# A nanobody against the exodeoxyribonuclease 7 small subunit, swap by swap

The target was the exodeoxyribonuclease 7 small subunit from Lachnospiraceae.

Target sequence: MIMDKEMSIEEAMQELTAVMEQLEEPSRPLEDSFTLYTRGMELVKLCNEKIDMVEKKLIVLNNEDPVR

Starting nanobody: QVQLVESGGGSVQAGGSLRLSCAASGQTFGITRMGWFRQAPGKEREGVAALRTFTGITYYADSVKGRFTVSLDNAKNTVYLQMNSLKPEDTALYYCAALVFVVDDDGNGRDTDYWGQGTQVTVSA

Residues are numbered sequentially along each chain, not by an antibody scheme. All structures and binding outcomes were computed, and none was measured at the bench.

The site combined the target's N-terminal loop with a helical surface. Binder R33, F37, A50, R52 and Y59 met the loop, from target M1 to M7. Binder F54, T55 and I57 lay along the helix spanning target E11 to Q22, while binder F29, F101 and V103 covered the stretch from target R28 to E42. Each variant was compared with the incumbent, the best design up to that point.

## 1. F29->I

For F29->I, in CDR1, predicted binding was higher. Phenylalanine had rested against target R28, D32, T35 and L36, and isoleucine kept all but R28. A compact aliphatic group may fit this helical patch more comfortably than a ring. The variant became the incumbent.

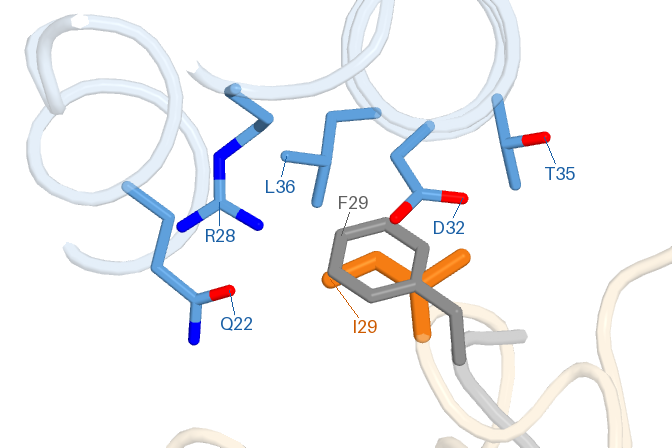
F29->I, with the old side chain in gray, the new one in orange, and target Q22, R28, D32, T35 and L36 in blue. Dashes in these pictures mark polar contacts in a single prediction; some don't hold up in repeat predictions, and the text doesn't count them.

## 2. L99->K

The change was L99->K, in CDR3, and the computed verdict was stabilizing for binding. Leucine had only grazed target M3, whereas lysine lay against it and formed a salt bridge with target D4. Lysine's hydrocarbon stem and charged tip plausibly suit a methionine beside an acid. The swap was carried forward.

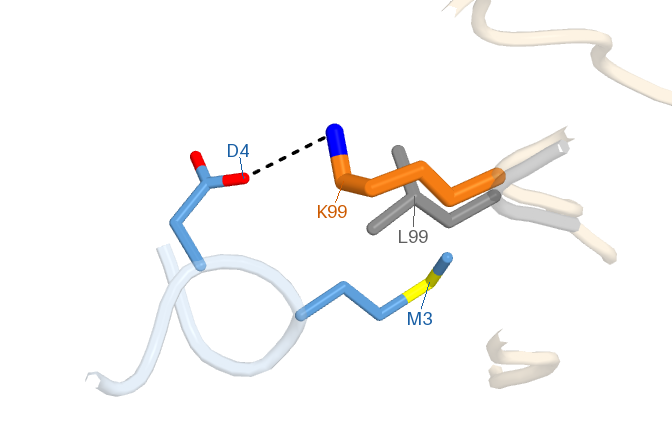
L99->K beside target M3 and D4.

## 3. G35->I

As I read the prediction, G35->I in CDR1 was a large loss for binding. Glycine had scarcely reached target M3, and isoleucine pressed against both M1 and M3. However, binder T32, R33 and F37 lost their packing against target R39, M3 and I2, respectively. The added bulk probably displaced the target, so the incumbent stayed.

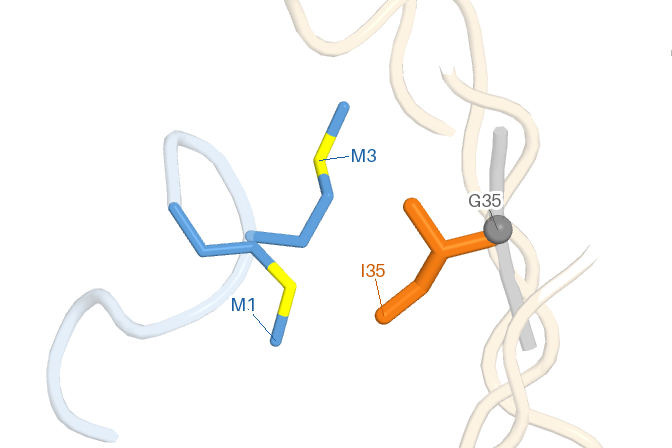
G35->I beside target M1 and M3.

## 4. G107->W

With G107->W, in CDR3, modelled binding was far lower. Glycine had just brushed target T38, and the variant could not be placed reliably, leaving no new contacts to interpret. The loop may need glycine's small size or flexibility, and glycine was retained.

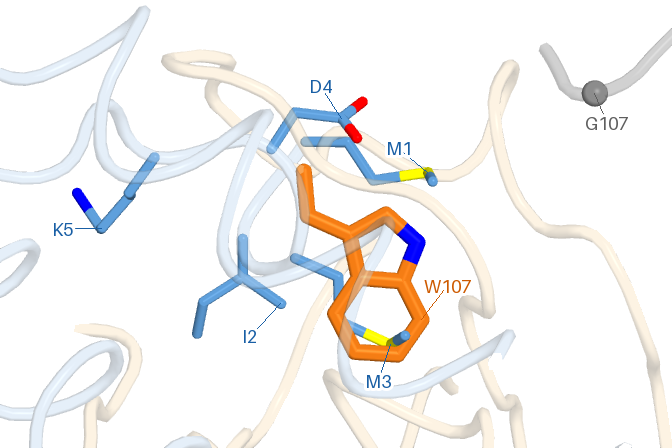
G107->W laid onto the earlier design's pose, with target M1 through K5.

## 5. V102->I

The swap V102->I, also in CDR3, was judged neutral for predicted binding. Neither side chain touched the target consistently, so the extra carbon presumably had nothing to engage. The incumbent stood.

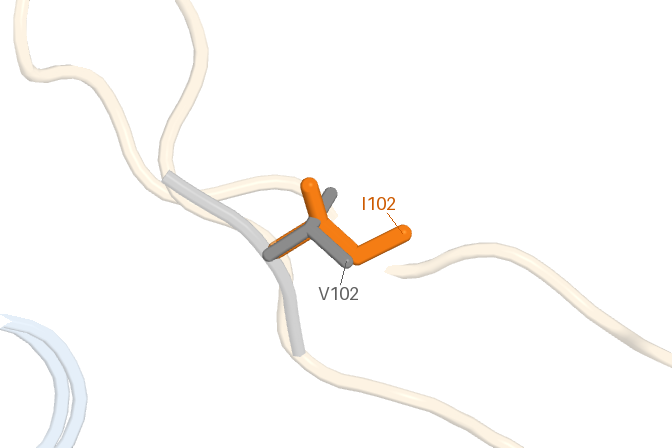
V102->I, with no target residue close enough to be drawn.

## 6. R52->I

To my eye, R52->I in CDR2 was a loss for predicted binding. Arginine had hydrogen-bonded to the backbone of target K5 and leaned on M7, while isoleucine merely skimmed target E15. Binder I57 also lost target E11, and binder D113 came near the like-charged target D4. A short, nonpolar side chain apparently could not replace arginine's reach and hydrogen bonding, and R52 stayed.

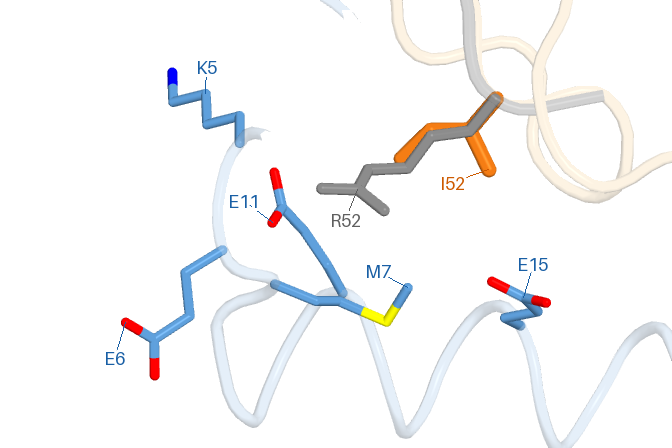
R52->I among target K5, E6, M7, E11 and E15.

## 7. D113->R

For D113->R, in CDR3, expected binding held about steady. Aspartate had made no lasting contact. Arginine formed a salt bridge with target D4, but binder K99 stopped packing against target M3. The gain and loss may have cancelled, and the swap was not kept.

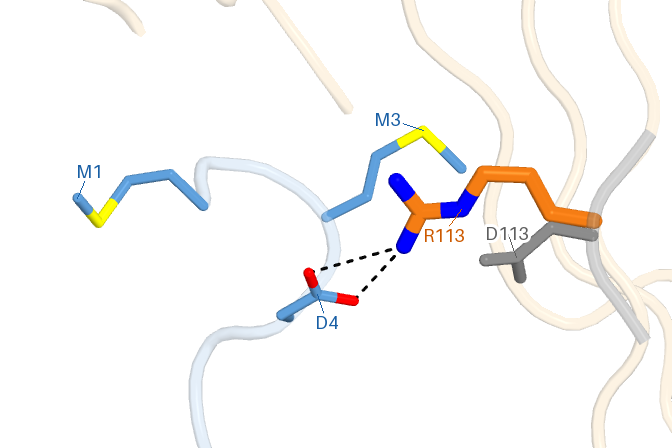
D113->R near target M1, M3 and D4.

## 8. D113->S

The change at the same position was now D113->S, and the computed verdict was neutral. Serine, like aspartate, made no persistent contact with the target, suggesting that the negative charge had cost the incumbent little. D113 remained.

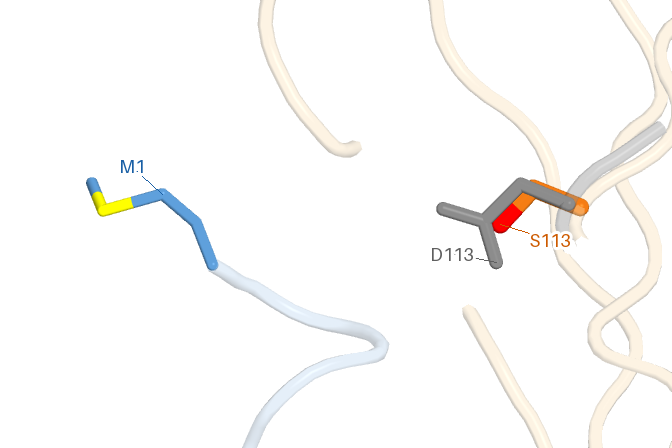
D113->S near target M1.

## 9. R33->Y

I read R33->Y, in CDR1, as a loss for modelled binding. Arginine had packed against target M3 and hydrogen-bonded to the backbones of M3 and K5. Tyrosine kept the M3 interactions but lost the bond to K5, and binder F37 and A50 came away from target I2. The rigid ring may have shifted the target's loop, and the variant was dropped.

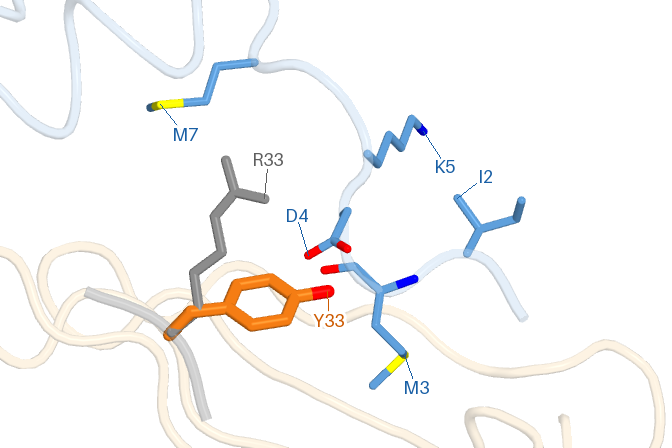
R33->Y beside target I2, M3, D4, K5 and M7.

## 10. R33->M

With R33->M, predicted binding rose. Methionine gave up arginine's backbone hydrogen bonds and simply nestled against target M3, so the contacts alone do not explain the gain. Perhaps a flexible, uncharged chain suits this nonpolar neighbourhood, which would mean tyrosine had suffered more from its shape than from a missing bond. This variant became the incumbent.

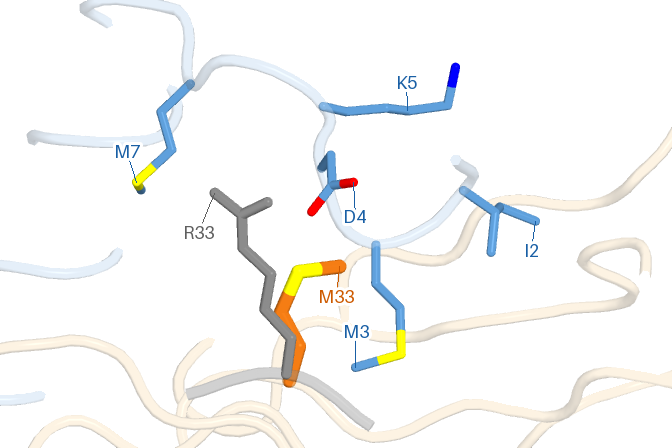
R33->M beside target I2, M3, D4, K5 and M7.

## 11. R52->I

The swap R52->I came up again, now alongside binder M33, and was predicted to be strongly destabilizing. Arginine had still held target K5 and M7, and without it no dependable pose emerged. With position 33 no longer bonding to the target's backbone, R52 may have become more important. It was retained.

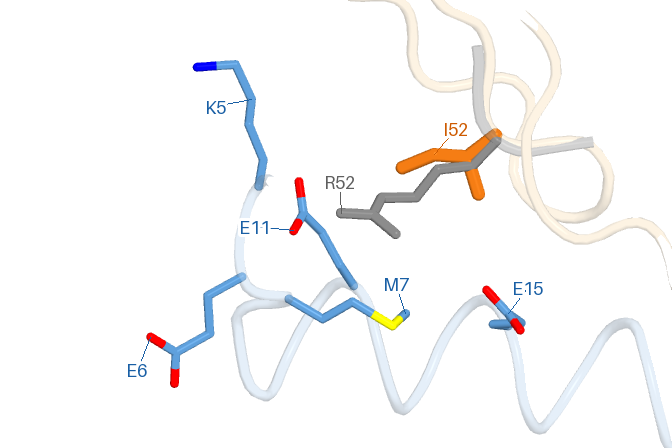
R52->I laid onto the earlier design's pose, with target K5, E6, M7, E11 and E15.

## 12. I29->S

As I see it, I29->S was a loss for computed binding. Serine touched target D32 and hydrogen-bonded to it, but surrendered isoleucine's contacts with target T35 and L36. Nonpolar coverage of this patch seems to have been worth more than a new polar bond. Isoleucine stayed.

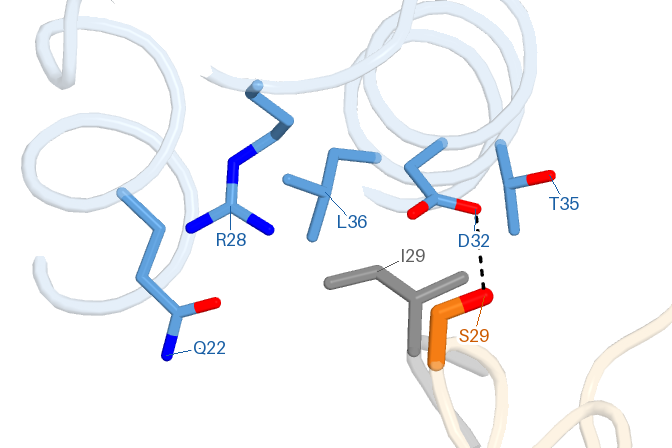
I29->S near target Q22, R28, D32, T35 and L36.

## 13. M33->F

For M33->F, predicted binding was much lower. Both side chains lay against target M3, but with phenylalanine, binder A50 lost target I2. Tyrosine had broken the same contact, which strengthens the inference that rings fit poorly here. The incumbent kept methionine.

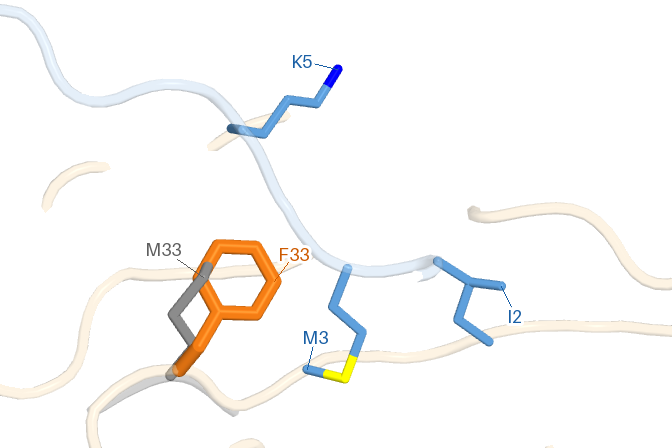
M33->F beside target I2, M3 and K5.

## 14. M34->L

The change was M34->L, in CDR1, and the modelled effect on binding was neutral. Each residue made only glancing contact with target M3, so this conservative exchange probably altered little at the interface. It was not adopted.

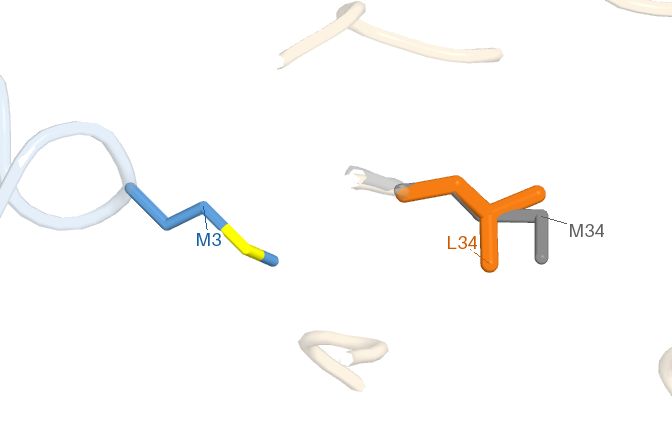
M34->L near target M3.

## 15. A50->Y

I took A50->Y, in CDR2, to be a heavy loss for predicted binding. Alanine had sat against target I2, whereas tyrosine met target M3 instead. Binder Y59 also lost target I2, and binder I57 lost target E11. The ring likely occupied room that the target's loop needed, and alanine stayed.

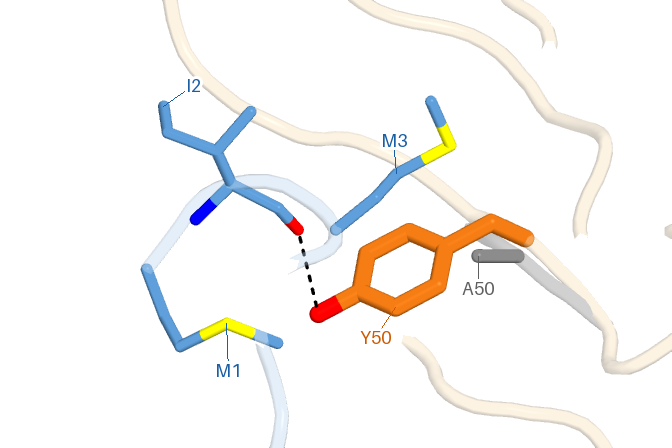
A50->Y beside target M1, I2 and M3.

## 16. F54->I

With F54->I, in CDR2, expected binding fell sharply. Phenylalanine had spanned target E15, A18, V19, Q22 and L36, but isoleucine reached only E15. The broad ring seems necessary to cover this largely nonpolar patch, although the same exchange had helped at binder position 29. F54 was kept.

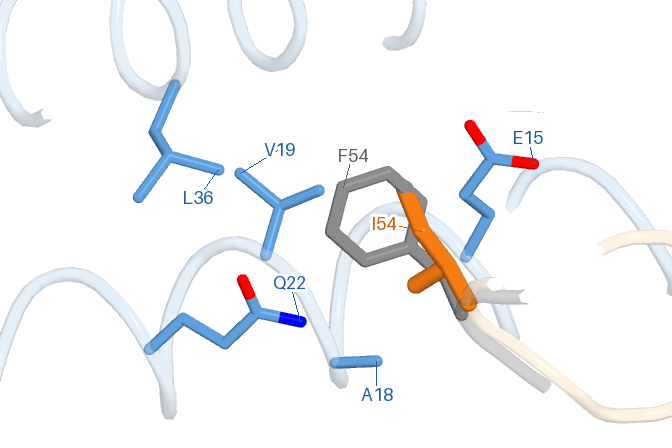
F54->I among target E15, A18, V19, Q22 and L36.

## 17. F101->I

The swap F101->I, in CDR3, drew a neutral verdict for predicted binding. Isoleucine preserved the ring's contacts with target T38, R39 and E42, suggesting that aromaticity was dispensable here. Like charges drew closer, binder R52 to target R39 and binder D111 to target E42, without an evident net cost. The incumbent was unchanged.

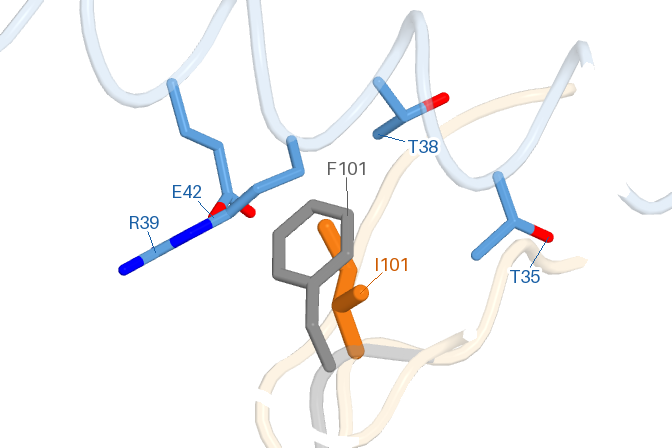
F101->I near target T35, T38, R39 and E42.

## The resulting design

The best design overall carried F29->I/R33->M/L99->K. Its predicted binding was far better than that of the starting nanobody, though confidence in the modelled interface was only moderate.

Final sequence: QVQLVESGGGSVQAGGSLRLSCAASGQTIGITMMGWFRQAPGKEREGVAALRTFTGITYYADSVKGRFTVSLDNAKNTVYLQMNSLKPEDTALYYCAAKVFVVDDDGNGRDTDYWGQGTQVTVSA

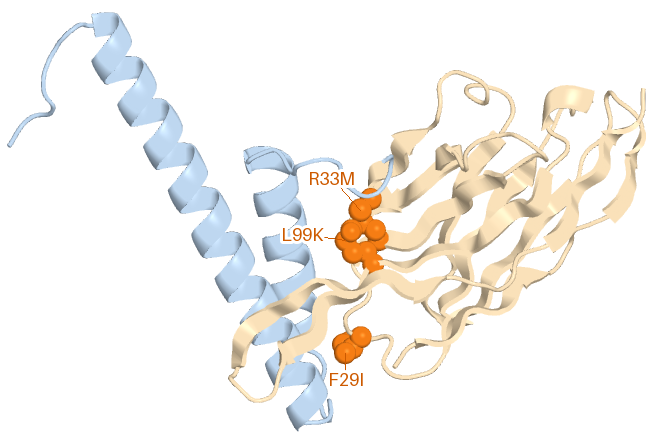
The whole final complex, with the target in pale blue, the binder in pale orange and the side chains changed by F29->I/R33->M/L99->K as orange spheres.

## What this target wants from a binder

At the target's N-terminal loop, the predictions favored long, flexible side chains: binder M33 against target M3, binder K99 reaching target M3 and D4, and binder R52 bonding to the backbone of target K5. They also favored small residues at binder positions 35 and 50, probably to leave that loop room.

On the helices, they favored nonpolar groups matched to each patch: isoleucine at binder position 29, the phenylalanine ring at 54, and either of the two at 101. Binder T32, F37, T55, I57, Y59, A97 and V103 also made contacts, but their preferences went untested.

The predictions argued against rings at binder positions 33 and 50, bulk at 35 and 107, serine at 29, and isoleucine at 52 or 54. They did not reliably reward a new contact that came at the expense of existing ones, so each swap is best judged across the whole interface.